Fitting a nanobody to a PaaI family thioesterase

The site on this PaaI family thioesterase from Candidatus Lokiarchaeota is built from strands and loops that mix hydrophobic side chains with charges of both signs. A binder has to cover the greasy parts without stranding a polar group away from water. All structures and binding effects described here are predicted by computation, and none is measured at the bench.

Target: MSQKFFQDLWPEELSYCFGCGRNNKDGLQIKSYWEGDESLCIWTPKEYLKAGKDILCGGIVATIIDCHCLNTAIAVAYKRETRELGTEPFIPYATGSLRMELKKPIPIQKPIILKAKVDQIQDKKIIVSCLLFSDNILCAKGEIIALRVSKDFWKQ

Starting nanobody: QVQLVESGGGLVQAGGSLRLSCAASGSISRFLIMGWYRQAPGKQREVVATSIGGFYTYYADSVKGRFTISRDNDKNTVDLQMNNLKPEDTADYYCRATRDYGEEDLIDYWGQGTQVTVSS

A model of the two together, with the target as the first chain:
Amino acid sequence: MSQKFFQDLWPEELSYCFGCGRNNKDGLQIKSYWEGDESLCIWTPKEYLKAGKDILCGGIVATIIDCHCLNTAIAVAYKRETRELGTEPFIPYATGSLRMELKKPIPIQKPIILKAKVDQIQDKKIIVSCLLFSDNILCAKGEIIALRVSKDFWKQ
Amino acid sequence: QVQLVESGGGLVQAGGSLRLSCAASGSISRFLIMGWYRQAPGKQREVVATSIGGFYTYYADSVKGRFTISRDNDKNTVDLQMNNLKPEDTADYYCRATRDYGEEDLIDYWGQGTQVTVSS
């Protein structure tokens, strides 16, 4: 069975996010997928995303953690409703809070791996934690609180 | 217990080809990463190519277009096809495999290495 990336299953009109929108040609276009009970995103930062000499900008780290975790929350929301990801109607979530700890510098132009899992589901909140590795070294940790939003939130 | 066994190294003339193979034993589960590194005499070990998660491949700039990594997750093998070899490709080549053991731990395994010598 071919691998389905979460971002490839968003509605076309909602696929323009800077971090992960498949239709945003100027964006980062990260891709997320299930690996067992965790989600994975593998991505190589291009040289122009540096903050220092050869270190990935922290704001970009926050962007990819945010997008990977939010997509994970949505994928879990579909599972909880016993629906396949990508089916109508879309289950809209938005990031309510993002926390991030930068532990070690992340080199540009080398692949990084994001691993995320859902820690808690509480009413309209889904809490997702994320670990970021470069060359198998833990470089960042993140936590997203994803909030279920109205069906028209993303159509404004 | 995981062991990585490399094969396929040797002496080859410039412009020639070699295929390296690495097999992991002692595991039924998939590895997150399998790949190839090399170390020339007097130099630091460097990445050559990696296969991550079954869908992502990375190549060092010095080998793009000449080397191809391929992976069989069912057999836990990773191969490196090396074409148009140059003397600067002379090195010990090492297989690396990485398992996702837990939340914050990635576990690395390294092979013993196989020598590739490219004569001019």

Numbering runs sequentially along each chain and follows no antibody scheme. Every replacement is in the binder, and each mutant is compared with the parent sequence, meaning the best design up to that point.

1. Gly54→Arg alters a CDR2 residue with no stable hold on the target. Predicted binding improves greatly over the parent sequence. Arg54 lies against target Tyr33 and hydrogen-bonds to it through its own backbone, bonds to the backbone of target Trp34, and forms a salt bridge with target Glu35. A long side chain with a charged tip probably suits this aromatic and acidic patch. The replacement is kept.

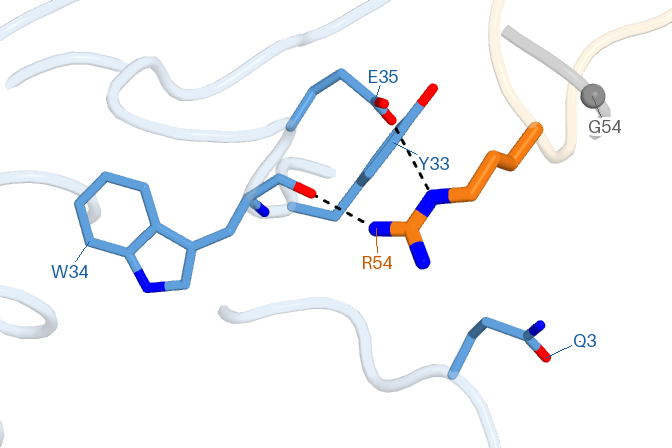
Gly54→Arg near target Gln3, Tyr33, Trp34 and Glu35, with the old side chain gray, the new one orange and target residues blue. These views use one predicted model apiece and draw its polar contacts as dashes; the text counts only contacts that most of the models share.

2. Phe55→Pro removes a CDR2 ring that rests on target Gln3, Phe5 and Tyr33. With proline in place, predicted affinity falls steeply. The complex cannot be modelled reliably, so its contacts are unknown. Proline restricts the backbone and lacks an amide hydrogen, which may distort the loop.

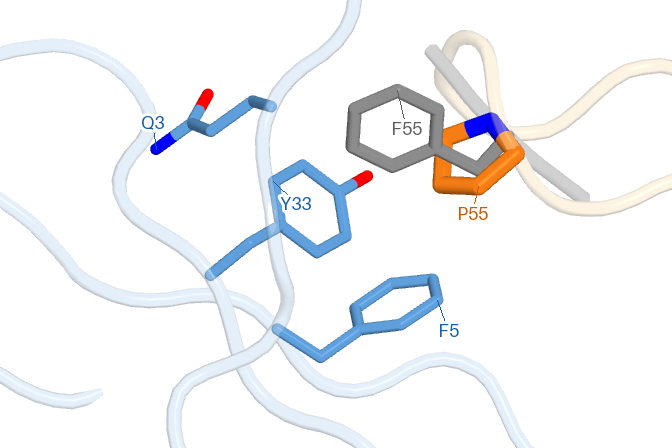
Phe55→Pro with target Gln3, Phe5 and Tyr33.

3. Phe55→Thr exchanges the same ring for a small, polar, β-branched side chain. The computed affinity trails far behind that of the parent sequence. Thr55 still meets target Phe5 and Tyr33, but binder Tyr56, Tyr58 and Arg96 lose contacts with target Thr44, Pro111 and Asp135, respectively. Branching beside the backbone may disturb the loop and shift the binder.

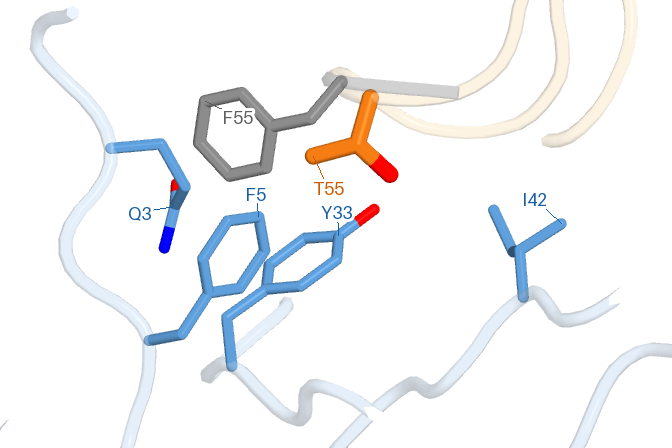
Phe55→Thr with target Gln3, Phe5, Tyr33 and Ile42.

4. Asp100→Phe/Glu103→Trp replaces two CDR3 acids. Asp100 pairs with target Lys115 but sits near the like charge of target Glu38, while Glu103 only grazes target Lys115, Leu131 and Phe133. In a word, the prediction is better. Phe100 contacts target Lys115 and Phe133, and Trp103 spreads across target Glu38, Lys115 through Lys117, and Ser129 through Leu131. The backbones of binder Gly102 and Trp103 hydrogen-bond to target Lys115. Burying this strand surface and relieving repulsion plausibly outweigh the lost salt bridge, though neither replacement can be credited alone. Both are kept.

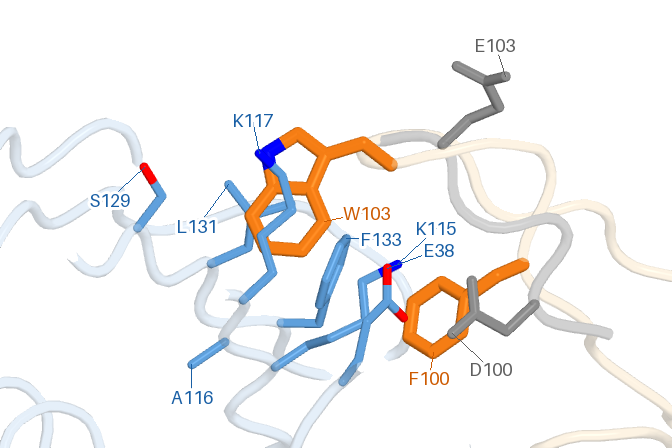
Asp100→Phe/Glu103→Trp with target Glu38, Lys115, Lys117, Leu131 and Phe133.

5. Tyr101→Gly strips a CDR3 side chain that makes no lasting target contact. The predicted effect on binding is essentially null. Gly101 makes none either, so the ring seems to contribute little. The parent sequence stays.

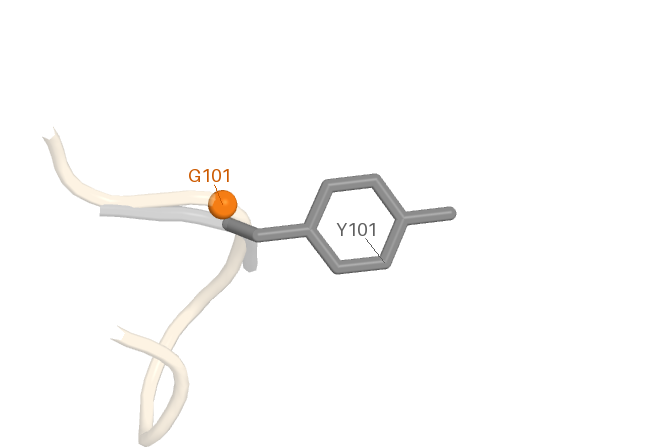
Tyr101→Gly, with no target residue close enough to draw.

6. Tyr58→His changes a CDR2 residue that leans on target Pro111 and hydrogen-bonds to the backbone of target Gln109. Predicted affinity turns out about unchanged. His58 holds neither contact, and the salt bridge from binder Arg96 to target Asp135 also goes. These interactions are apparently dispensable, but the mutant offers no gain and is set aside.

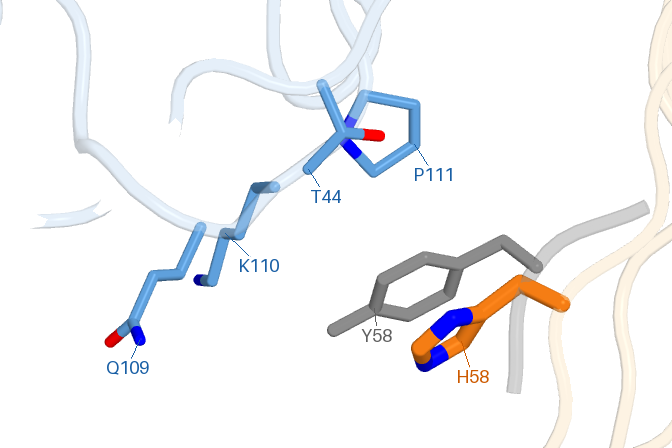
Tyr58→His with target Thr44, Gln109, Lys110 and Pro111.

7. Phe100→Leu puts an aliphatic side chain in place of the ring touching target Lys115 and Phe133. Modelled binding holds roughly steady. Leu100 keeps only the Lys115 contact, while binder Arg54 picks up target Gln3. Leucine may supply enough hydrophobic cover in this setting, but the parent sequence retains Phe100.

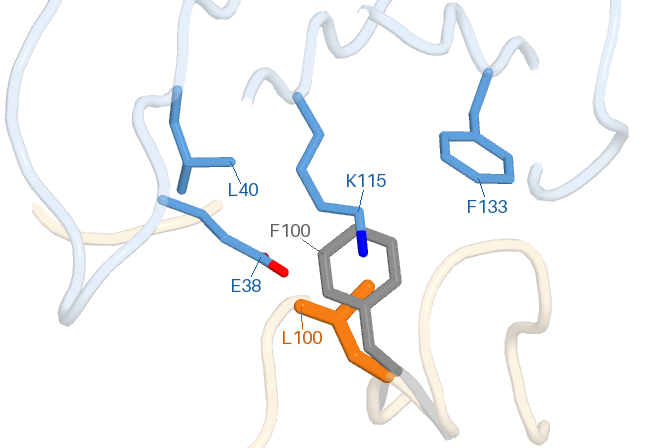
Phe100→Leu with target Glu38, Leu40, Lys115 and Phe133.

8. Arg96→His shortens the CDR3 residue that pairs with target Asp135. With histidine in the binder, expected affinity stays about level. His96 merely brushes target Asn136, and the salt bridge is gone. Such ion pairs often yield little when water competes for both partners, which may apply here. Arg96 remains.

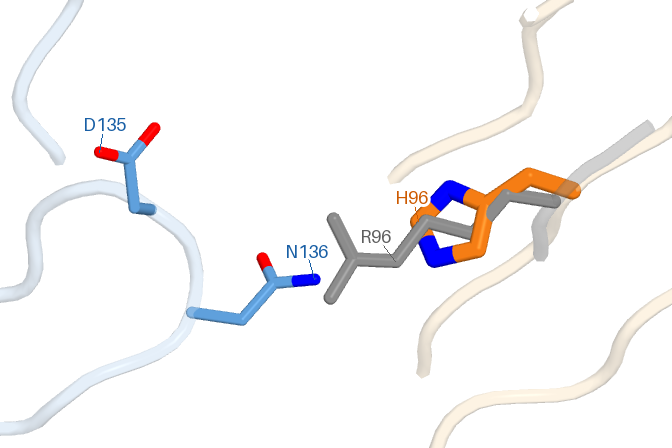
Arg96→His with target Asp135 and Asn136.

9. Phe55→Asn swaps the ring on target Gln3, Phe5 and Tyr33 for a small amide. The predicted affinity exceeds that of the parent sequence. Asn55 touches only Phe5. Binder Arg54 gains a hydrogen bond to the backbone of target Gln3 but gives up target Trp34 and Glu35, and binder Tyr56 loses its bond to target Thr44. The contacts do not explain the gain. Asparagine may accommodate a backbone turn that proline and threonine resist. The replacement is kept.

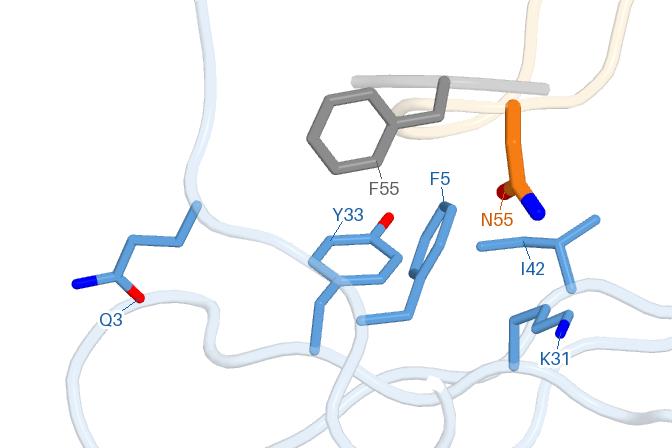
Phe55→Asn with target Gln3, Phe5, Lys31, Tyr33 and Ile42.

10. Tyr56→Phe/Leu106→Pro changes a CDR2 ring lying on target Ile42 and Pro111 and a CDR3 residue lying on target Phe133 and Asn136. The computed verdict, in a word, is worse. Both new residues keep those partners, but binder Gly102 loses its backbone bond to target Lys115, and binder Asn55 leaves target Phe5. Proline may strain CDR3, although the two effects cannot be separated.

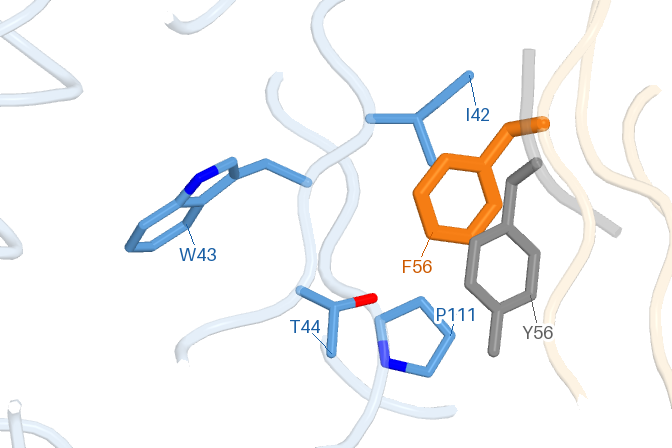
Tyr56→Phe with target Ile42, Trp43, Thr44 and Pro111.

11. Phe100→Val trades the ring against target Lys115 and Phe133 for a short, branched side chain. The predicted effect on binding is unfavorable. Val100 touches only Lys115, binder Gly102 loses its backbone bond, and binder Glu104 leaves target Leu131. Valine is probably too short to reach Phe133.

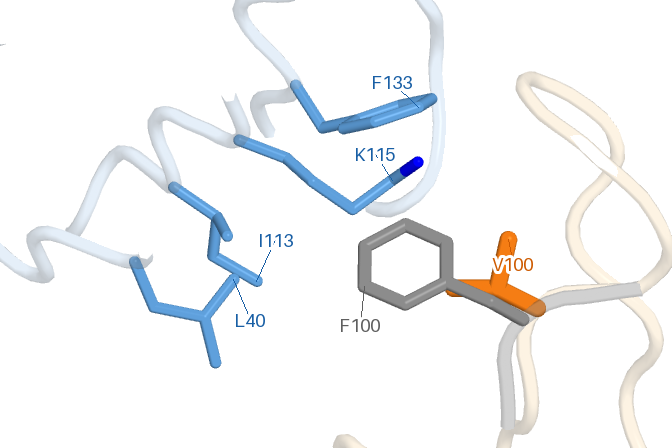
Phe100→Val with target Leu40, Ile113, Lys115 and Phe133.

12. Phe100→His offers a smaller, polar ring at the same spot by target Lys115 and Phe133. Modelled affinity turns out lower. His100 hydrogen-bonds to Lys115 but misses Phe133, and the binder's Gly102 bond is lost again. A polar contact seems a poor substitute for nonpolar cover here.

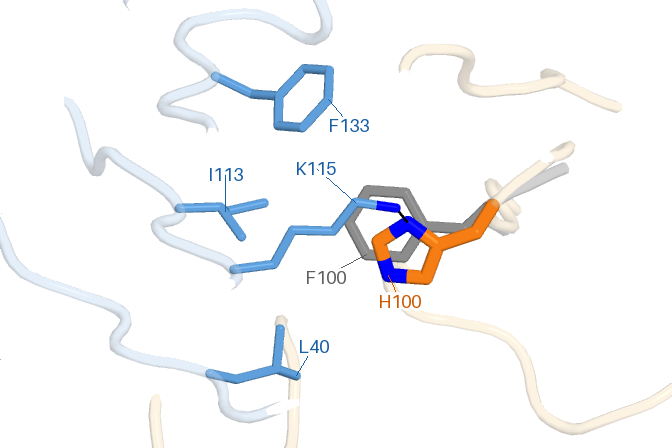
Phe100→His with target Leu40, Ile113, Lys115 and Phe133.

13. Ile33→Trp/Tyr56→Arg alters the CDR1 residue on target Ile113 and the CDR2 ring on target Ile42 and Pro111. Predicted binding deteriorates sharply. Trp33 finds no stable contact, while Arg56 stays on Ile42 and bonds to its backbone but leaves Pro111. Added bulk or charge may disrupt this hydrophobic patch, and either replacement could be responsible.

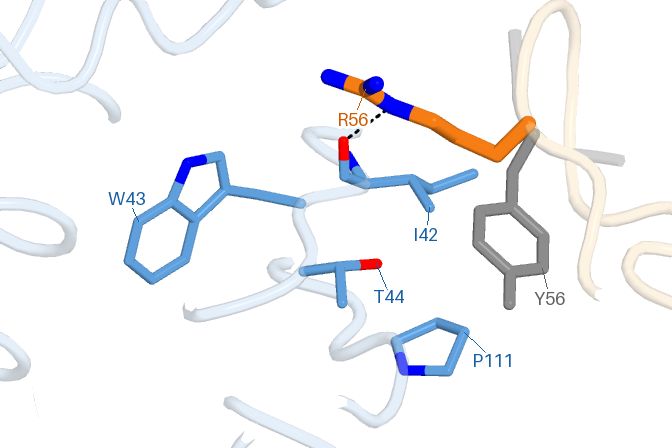
Tyr56→Arg with target Ile42, Trp43, Thr44 and Pro111.

14. Phe100→Leu again removes the ring by target Lys115 and Phe133, now in a parent sequence carrying Asn55. With leucine in this background, predicted affinity falls. Leu100 once more keeps Lys115 and loses Phe133, with no contact gained elsewhere. The contrast with mutant 7 suggests that the cost depends on the rest of the interface.

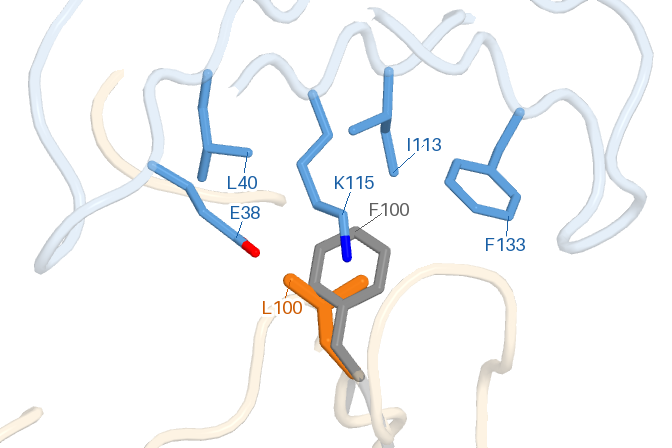
Phe100→Leu with target Glu38, Leu40, Ile113, Lys115 and Phe133.

15. Gly53→Thr adds a side chain where CDR2 just skims target Tyr33 and Ile42. The expected affinity trails that of the parent sequence. Thr53 hydrogen-bonds to Tyr33, but binder Arg54 loses its backbone bond to that residue, and binder Asn55 leaves target Phe5. Contacts gained by binder Tyr58, Arg96 and Thr98 do not compensate. Glycine probably lets the loop sit close.

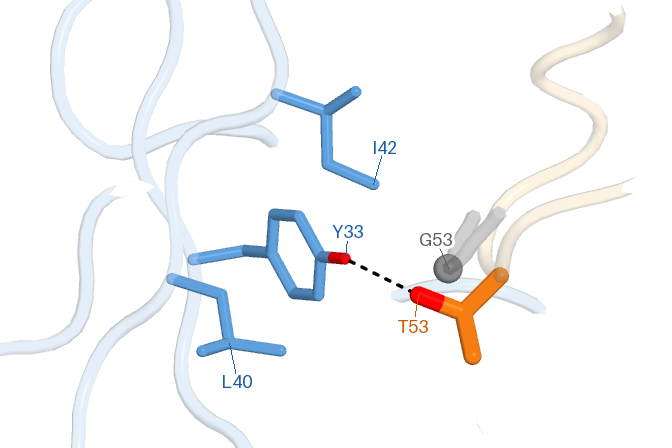
Gly53→Thr with target Tyr33, Leu40 and Ile42.

16. Tyr56→Glu/Arg96→Ile replaces the ring on target Ile42 and Pro111 and an arginine that now only grazes target Asn136. The prediction, in a word, is neutral. Glu56 keeps Ile42, Ile96 has no stable partner, and binder Tyr58 settles against target Lys110 and Pro111, perhaps making up for the ring. The parent sequence stays.

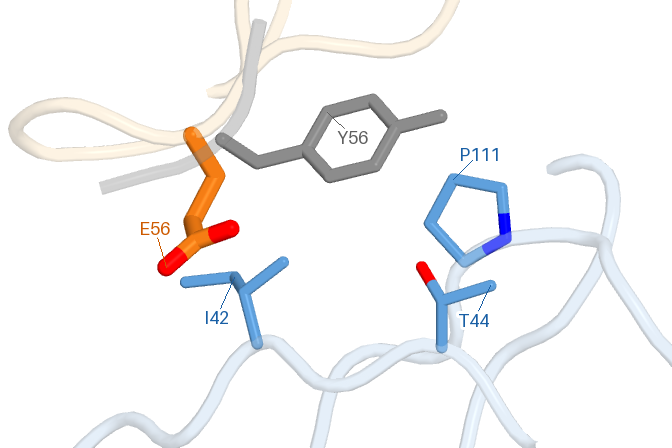
Tyr56→Glu with target Ile42, Thr44 and Pro111.

The best design is mutant 9, which carries Gly54→Arg/Phe55→Asn/Asp100→Phe/Glu103→Trp. It is predicted to bind far better than the starting nanobody, and its interface is modelled with confidence.

Final sequence: QVQLVESGGGLVQAGGSLRLSCAASGSISRFLIMGWYRQAPGKQREVVATSIGRNYTYYADSVKGRFTISRDNDKNTVDLQMNNLKPEDTADYYCRATRFYGWEDLIDYWGQGTQVTVSS

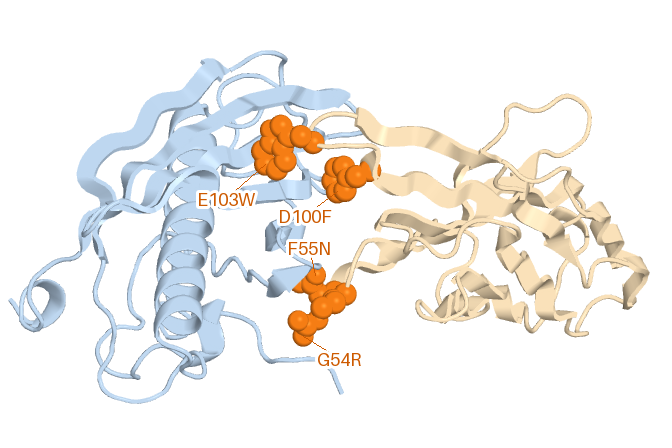
The final complex, with the target pale blue, the binder pale orange and side chains that differ from the start as orange spheres.

The predictions favor large hydrophobic rings in CDR3 over the target strands around Lys115, Leu131 and Phe133. Binder Trp103 covers the broadest area, with backbone bonds from it and Gly102 anchoring the loop. At binder position 100, phenylalanine is preferred to valine, histidine and, in the final background, leucine.

In CDR2 they favor Gly53, Arg54 against target Tyr33, and Asn55 beside target Phe5. Binder Leu32, Ile33, Ile52 and Tyr56 cover the hydrophobic patch of target Ile42, Pro111 and Ile113, though a ring at 56 is not always required. Salt bridges join binder Arg30 and Glu104 to target Glu35 and Lys141, but their worth is untested. Binder positions 58, 96 and 101 tolerate the replacements tried.

The predictions argue against proline or threonine at binder position 55, threonine at 53, and the pairs Ile33→Trp/Tyr56→Arg and Tyr56→Phe/Leu106→Pro. A new hydrogen bond is not expected to help when it costs hydrophobic cover or an existing backbone bond.